Q: What surface of its target, a syntaxin-8-like protein from Neognathae, does this minibinder cover?

Target: PPLVRRLSLYDASCQIAQEIAEKIQERNRYQRNGESSAKLNVVIRSSLQNLREKIDQLKDLLLRAVSTHQVTQLEGDRRQNLVDDLLTRQKQLQASYKNEGPEPDMI

Starting binder: SRRELRRLAERARNLASFEGLFEPGDPARDEFVRLIREAEEALRRGSPAEIAAIIRRLRRAMEAAYPRLFRVLERRQ

Predicted structure:
């Protein structure tokens, strides 16, 4: 059923977000130790894109459910809050990833 | 299901190992560790009802902990 699939997609998105945070912390440890993080950076970027795609899918599913009156207003608002929270997490993860220390500061 | 709890408990252990997520003695850490221990016991000897209840509690605890991840990453510790 569509409802079960939406819960599964939300759960998968949450798991991906946690994994990205873990990988970013690992990347930061490698960099502090003077170790290469090149392989990890590839995985982090791929995971960030995967998370964005899943969030877009959740947005589409919610829009369809609302427009076809498949959910109550209260449930629609609840799901919108969940999707907004995921998007906020994705943006925070993206920002955390970018803080890896780009080329030397041009002070 | 038991498989679901196993995956969730692994995710929770990884989260508890996230450096700096909880300060020592933080009641939230104690609660989180207690839930992981309960999940491990339920995996060994739990009824389906016990497993379902632990899954709900652990999900809620993990959701409450997610914002802490970003505070840690911002501090770069």
């Amino acid at each position: 059923p569509p409802l079960v699939r939406r819960l599964s997609l939300y759960d998968a998105s949450c798991q991906i977000a946690q994994e990205i945070a873990e990988k970013i912390q690992e990347r930061n440890r490698y960099q502090r130790n003077g170790e290469s993080s090149a392989k990890l950076n590839v995985v982090i970027r791929s995971s960030l894109q995967n998370l964005r795609e899943k969030i877009d899918q959740l947005k589409d599913l919610l829009l369809r459910a609302v427009s076809t009156h498949q959910v109550t207003q209260l449930e629609g608002d609840r799901r919108q809050n969940l999707v907004d929270d995921l998007l906020t997490r994705q943006k925070q993860l993206q920002a955390s990833y970018k803080n890896e220390g780009p080329e030397p500061d041009m002070i | 299901s038991r498989r679901e709890l196993r995956r969730l408990a692994e995710r929770a252990r990884n989260l508890a190992s996230f450096e700096g997520l909880f300060e020592p003695g933080d009641p939230a850490r104690d609660e989180f560790v207690r839930l992981i221990r309960e999940a491990e016991e339920a995996l060994r000897r739990g009824s389906p009802a016990e497993i379902a209840a632990i899954i709900r509690r652990l999900r809620r605890a993990m959701e409450a902990a997610y914002p802490r991840l970003f505070r840690v990453l911002e501090r770069r510790q």

A: A helical face running from target Asp11 to Arg32, with a neighbouring stretch from Arg89 to Ser96. The binder meets it with its first helix, the following loop and its third helix. All structures and outcomes here are computed, and none has been tested experimentally.

Q: The starting binder is the working design, and every swap is in the binder. Take glutamate 19 to leucine with phenylalanine 70 to tyrosine. Glu19's backbone hydrogen-bonds to target Gln25, and Phe70 rests against target Arg89, Gln92 and Leu93. Upgrade or downgrade?

A: A large predicted downgrade, with no reliable binding pose. The loop loses a charge and a packed ring gains a hydroxyl; either could be responsible.

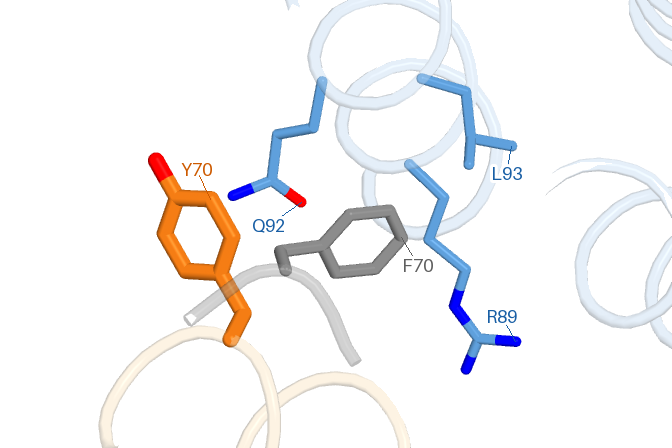
Phenylalanine 70 to tyrosine on the earlier pose, with the old side chain gray, the new one orange, and target Arg89, Gln92 and Leu93 blue. Dashes in these pictures mark polar contacts in a single prediction; the text counts only contacts that most of the models share.

Q: Glutamate 63 to serine, with glutamine 77 to aspartate? Glu63 forms a salt bridge with target Arg89, while Gln77 grazes target Arg32. Tighter or looser?

A: Far looser, by prediction, and the mutant's placement is uncertain. Serine cannot make that salt bridge, though the new acid at the tail may also matter.

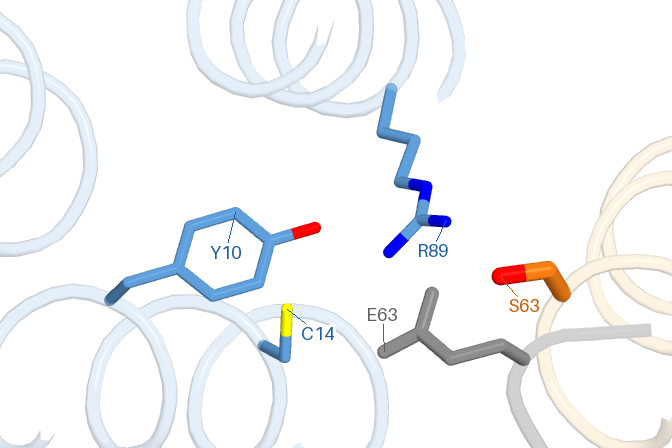
Glutamate 63 to serine, with target Tyr10, Cys14 and Arg89.

Q: Good or bad: phenylalanine 18 to methionine with arginine 76 to phenylalanine? Phe18 lies across target Ala21, Glu22 and Gln25; Arg76 brushes target Arg32 and Asn99.

A: Very bad for predicted binding; no convincing pose emerges. Flexible methionine may replace a flat ring poorly, but the swaps cannot be separated.

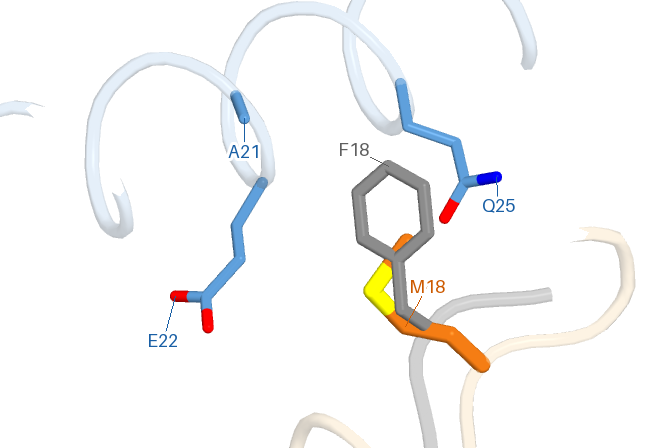
Phenylalanine 18 to methionine on the earlier pose, with target Ala21, Glu22 and Gln25.

Q: Is phenylalanine 18 to tyrosine with glutamate 19 to histidine an upgrade? Both loop residues touch target Gln25.

A: It is a steep predicted downgrade, without a dependable pose. The added hydroxyl may not fit, or histidine may unsettle the loop.

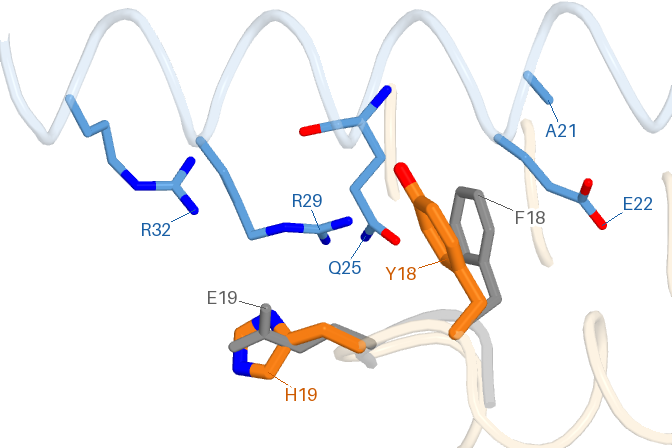
Phenylalanine 18 to tyrosine and glutamate 19 to histidine on the earlier pose, with target Ala21, Glu22, Gln25, Arg29 and Arg32.

Q: Arginine 11 sits against target Gln15 and makes a backbone hydrogen bond with target Gln18. Does arginine 11 to glycine bind more tightly?

A: Much more loosely, the prediction says, and its position is unresolved. Glycine removes the side chain's packing and probably weakens the first helix too.

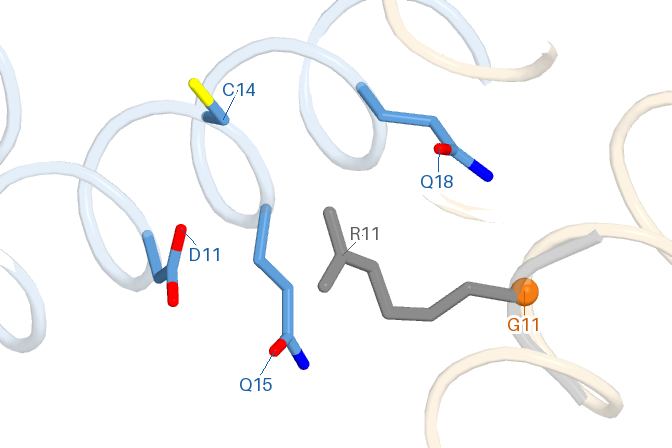
Arginine 11 to glycine on the earlier pose, with target Asp11, Cys14, Gln15 and Gln18.

Q: Leucine 69 covers target Ala21. Is leucine 69 to lysine good or bad?

A: Very bad in the prediction, which finds no trustworthy arrangement. Alanine offers only a methyl group, so a charge buried there would probably go uncompensated.

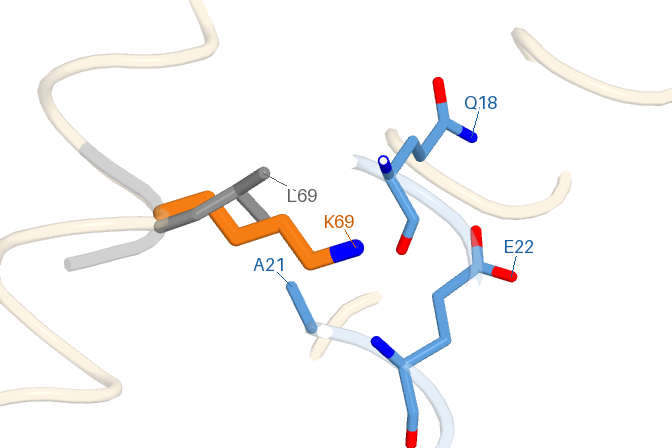
Leucine 69 to lysine on the earlier pose, with target Gln18, Ala21 and Glu22.

Q: Phenylalanine 18 to leucine with arginine 76 to threonine changes the ring over target Ala21 and the tail's light contact with target Arg32. Upgrade or downgrade?

A: A large predicted downgrade, with the pose in doubt. Leucine is hydrophobic but may cover too little surface; the tail swap remains a possible cause.

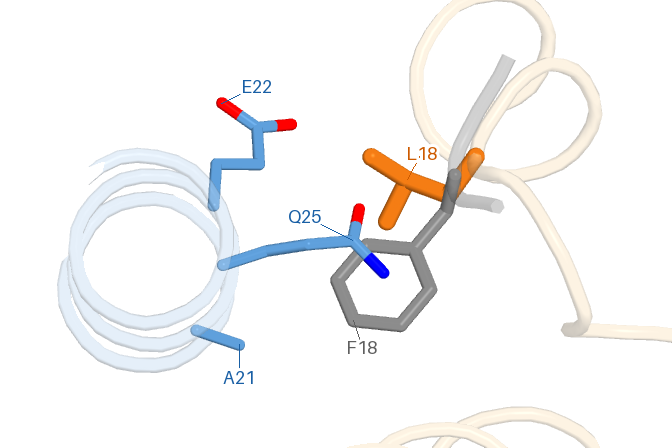
Phenylalanine 18 to leucine, with target Ala21, Glu22 and Gln25.

Q: Phenylalanine 18 to valine with glutamine 77 to glutamate also alters the contacts with target Ala21 and Arg32. Tighter or looser?

A: It is expected to be far looser, with no clear docking. Every mutant replacing Phe18 has fared badly, suggesting that its shape matters, although each carries a second swap.

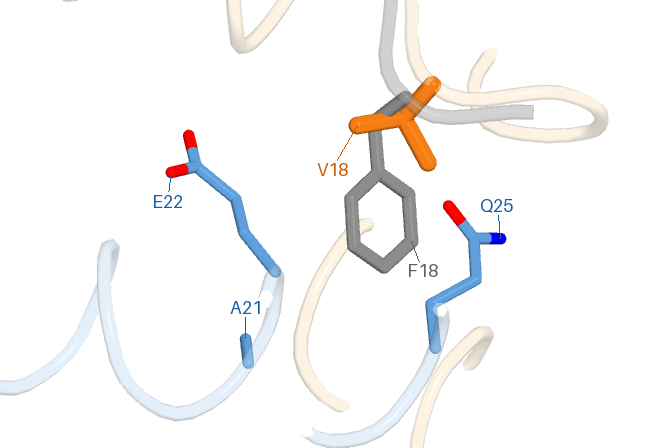
Phenylalanine 18 to valine on the earlier pose, with target Ala21, Glu22 and Gln25.

Q: Good or bad: asparagine 14 to arginine with tyrosine 66 to methionine? Asn14 skims target Gln18 and Glu22. Tyr66 hydrogen-bonds to the backbone of target Cys14 and leans on target Gln18 and Arg89.

A: Good for predicted binding, and this becomes the working design. Arg14 forms salt bridges with target Glu19 and Glu22 and lies along the latter. Met66 keeps only the Arg89 contact, and binder Leu73 loses target Gln25. Pairing a positive charge with the acidic patch plausibly outweighs those losses, but neither swap is isolated.

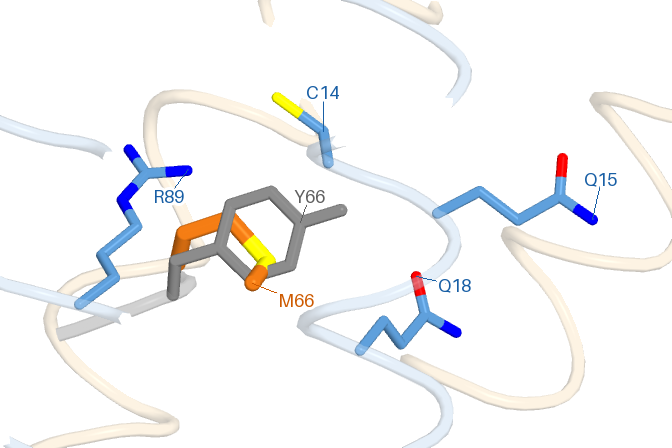
Tyrosine 66 to methionine, with target Cys14, Gln15, Gln18 and Arg89.

Q: Proline 67 has no lasting target contact. Is proline 67 to asparagine an upgrade or a downgrade?

A: A predicted upgrade, and the new working design. Asn67 hydrogen-bonds to target Arg89, and binder Glu19 gains a salt bridge with target Arg32. Binder Glu63 and Met66 lose their Arg89 contacts, and binder Arg11 loses target Cys14. The new bonds may explain the gain, as may removing a proline from the third helix.

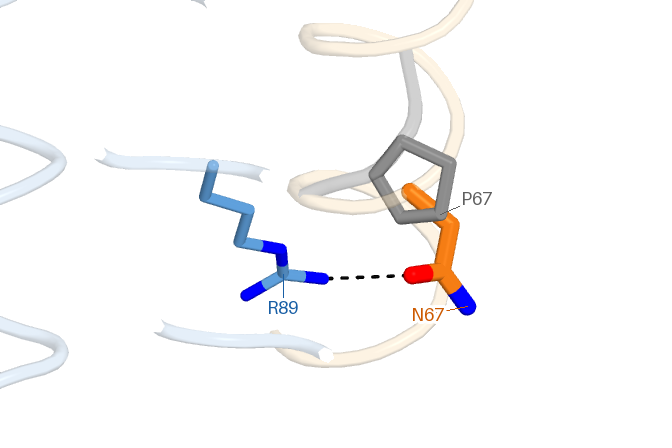
Proline 67 to asparagine, with target Arg89.

Q: Glutamate 19 now has that salt bridge plus its backbone bond to target Gln25. Does glutamate 19 to arginine tighten or loosen binding?

A: Neither; predicted binding is about the same, and the working design stays. The backbone bond survives, while Arg19 sits near the like-charged target Arg32. The salt bridge apparently contributes little.

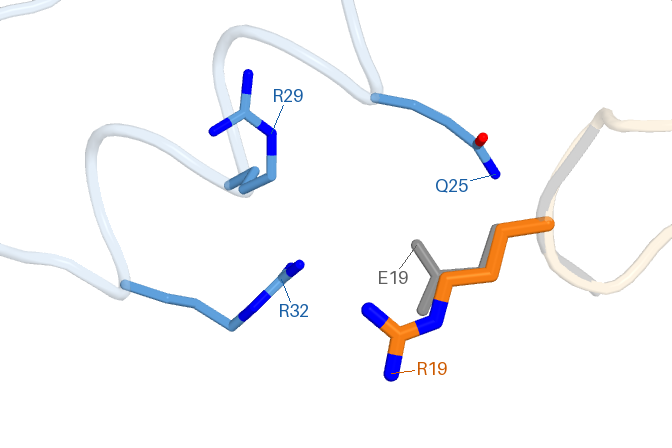
Glutamate 19 to arginine, with target Gln25, Arg29 and Arg32.

Q: Good or bad: arginine 11 to isoleucine with arginine 59 to tyrosine? Arg11 touches target Gln15 and hydrogen-bonds to target Gln18; Arg59 forms a salt bridge with target Asp11.

A: Very bad, as modelled, with no credible pose. Both swaps remove a long, positive hydrogen-bond donor near an acid and glutamines, so either might be the cause.

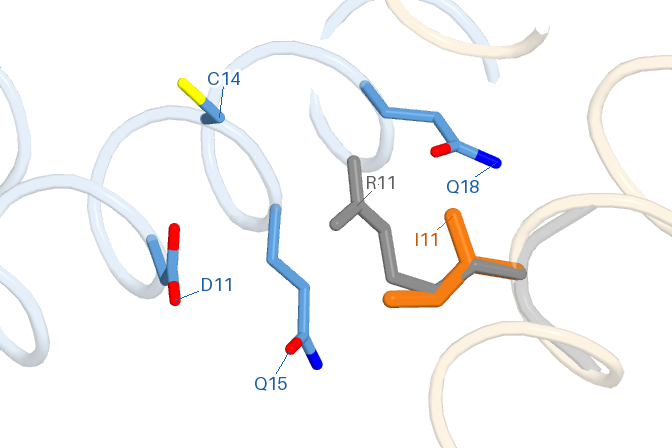
Arginine 11 to isoleucine on the earlier pose, with target Asp11, Cys14, Gln15 and Gln18.

Q: Isoleucine 54 to valine with phenylalanine 70 to isoleucine? Ile54 makes no steady target contact, while Phe70 nestles against target Arg89, Gln92 and Leu93. Upgrade or downgrade?

A: A predicted downgrade. Ile70 keeps the same partners, and Val54 still has none. Binder Arg11, Glu63 and Met66 regain their lost contacts, while binder Arg14 stops lying along target Glu22. The contacts don't clearly explain the drop; isoleucine may fill the site less well, or valine may loosen the binder's fold.

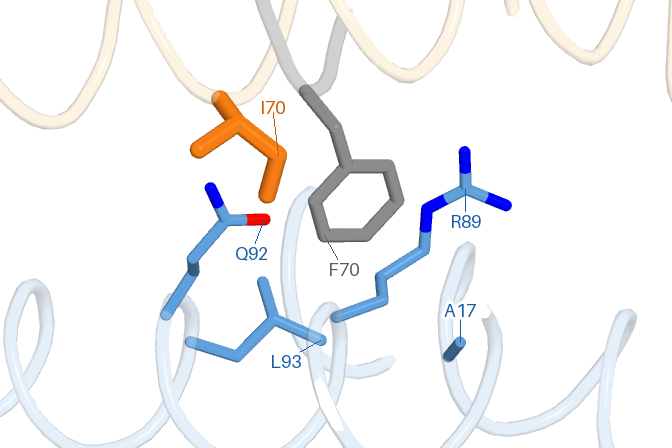
Phenylalanine 70 to isoleucine, with target Ala17, Arg89, Gln92 and Leu93.

Q: What about glutamate 19 to leucine alone, at the loop's link to target Gln25 and Arg32? Tighter or looser?

A: Far looser in the prediction, so it is dropped. Leu19 holds no steady target contact, losing even the backbone bond. Since arginine is tolerated, a long, water-loving side chain of either charge may help keep this loop in position.

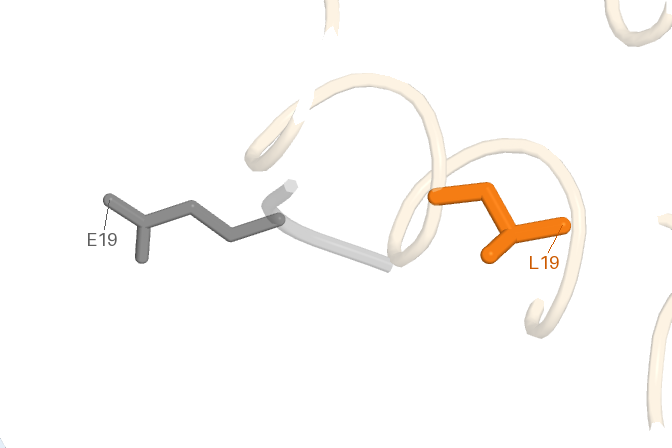
Glutamate 19 to leucine, with the old binder laid onto the new pose and no target residue close enough to draw.

Q: Arginine 7 has no persistent target partner. Good or bad: arginine 7 to serine?

A: Neither, by prediction, and it isn't kept. Ser7 has no partner either, so the interface probably has nothing to lose.

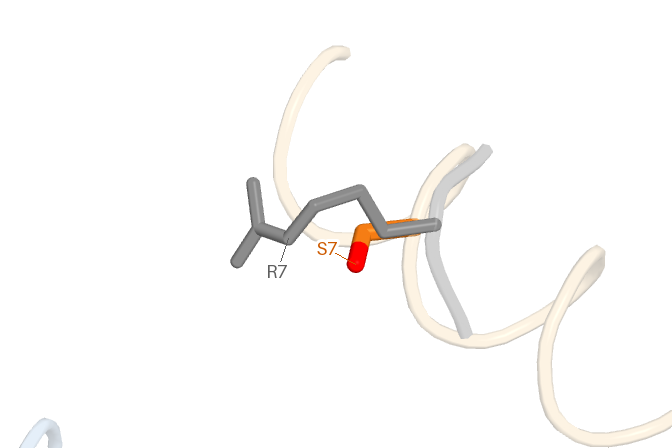
Arginine 7 to serine, with no target residue close enough to draw.

Q: Arginine 76 now just brushes target Glu100. Is arginine 76 to glutamine an upgrade?

A: A predicted sideways move, leaving the working design unchanged. Gln76 grazes target Gln25, and binder Gln77 settles against target Ser96. These tail contacts seem to count for little, which strengthens the suspicion that losing Phe18 hurt the earlier mutants.

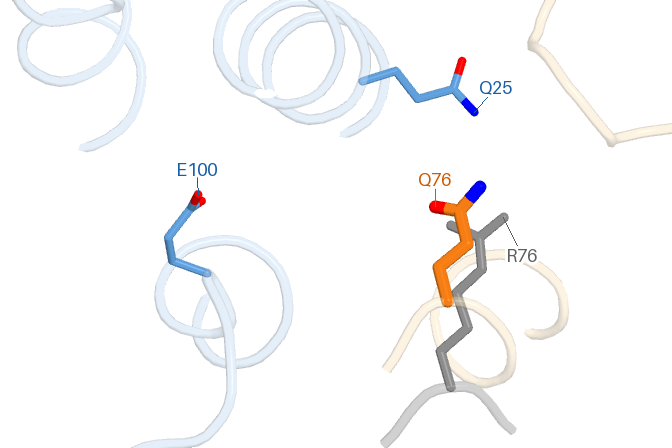
Arginine 76 to glutamine, with target Gln25 and Glu100.

Q: Arginine 14 lies along target Glu22 and forms a salt bridge with it. Does arginine 14 to lysine bind more tightly or more loosely?

A: About as tightly, the prediction says, so arginine stays. Lys14 keeps the packing without the salt bridge. A long, positive side chain near the acids may be enough.

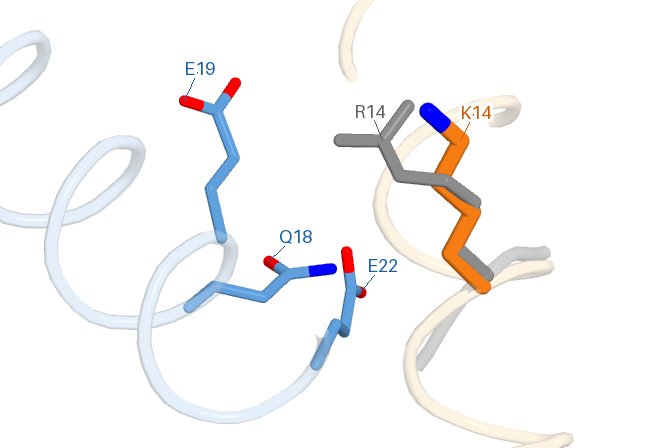
Arginine 14 to lysine, with target Gln18, Glu19 and Glu22.

Q: Good or bad: arginine 7 to methionine with methionine 62 to isoleucine? Arg7 has no steady partner, and Met62 only skims target Gln18.

A: Good for predicted binding, and both swaps enter the working design. Met7 rests against target Asp11, while Ile62 makes no lasting target contact. Binder Arg11 regains target Cys14, and binder Glu63 regains its salt bridge with target Arg89. Methionine may add useful packing, or isoleucine may reseat the helices; the credit cannot be divided.

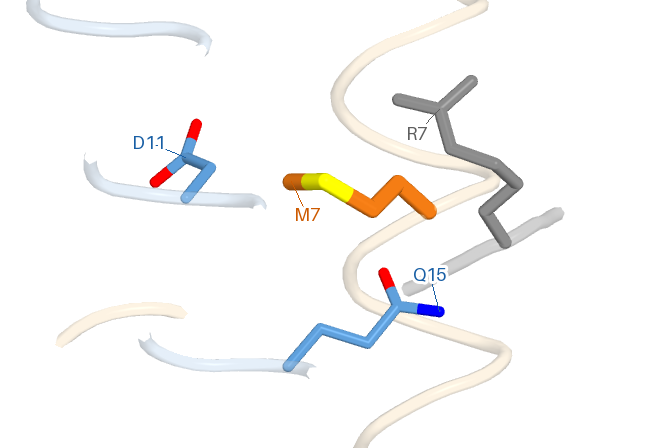
Arginine 7 to methionine, with target Asp11 and Gln15.

Q: Arginine 14 still pairs with target Glu22. Is arginine 14 to tyrosine an upgrade or a downgrade?

A: A large predicted downgrade, with no well-defined pose. Lost charge alone seems insufficient, since the starting binder docks with asparagine there. A bulky, rigid ring probably fits this polar patch poorly.

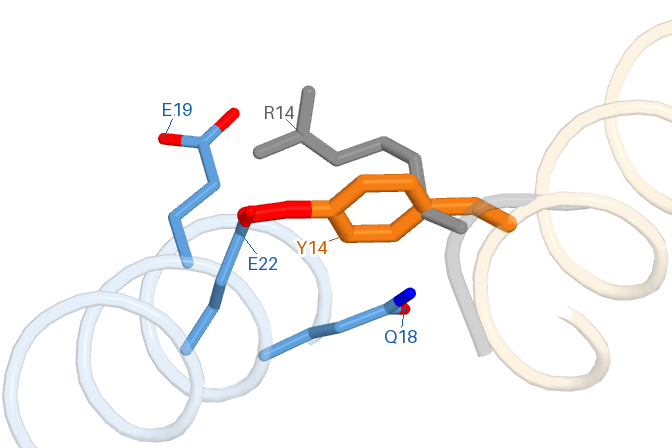
Arginine 14 to tyrosine, with target Gln18, Glu19 and Glu22.

Q: Which design is best overall?

A: The one carrying Met7, Arg14, Ile62, Met66 and Asn67. Its predicted binding is far better than the starting binder's, and its modelled interface is confident.

Final binder: SRRELRMLAERARRLASFEGLFEPGDPARDEFVRLIREAEEALRRGSPAEIAAIIRRLRRAIEAAMNRLFRVLERRQ

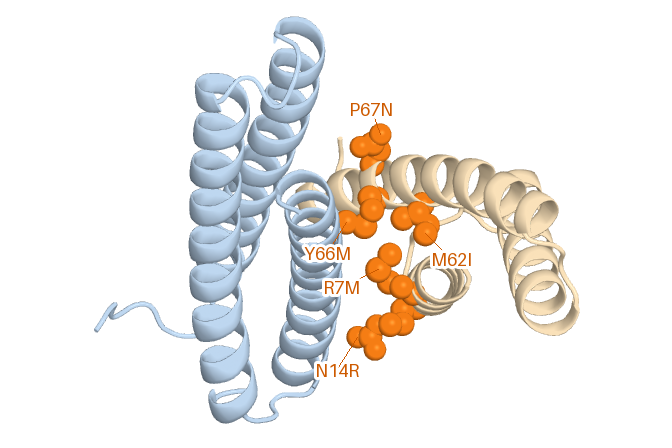
The final complex, with the target pale blue, the binder pale orange and the side chains that differ from the start as orange spheres.

Q: What does this target want from a binder?

A: The predictions favor a hydrophobic centre with long polar side chains around it. Binder Phe18, Leu69 and Leu73 cover target Ala21, and binder Phe70 sits against target Arg89, Gln92 and Leu93. Both phenylalanines seem worth keeping, though neither is changed alone.

Around them, the predictions favor binder Arg11 beside target Gln15 and Gln18, arginine or lysine at binder position 14 facing target Glu22, and glutamate or arginine at binder position 19, whose backbone bonds to target Gln25. Binder Asn67 and Glu63 engage target Arg89, and binder Arg59 and Met7 meet target Asp11, though of these only Asn67's benefit is isolated.

In the binder, they argue against glycine at 11, tyrosine at 14, leucine at 19, proline at 67 and lysine at 69.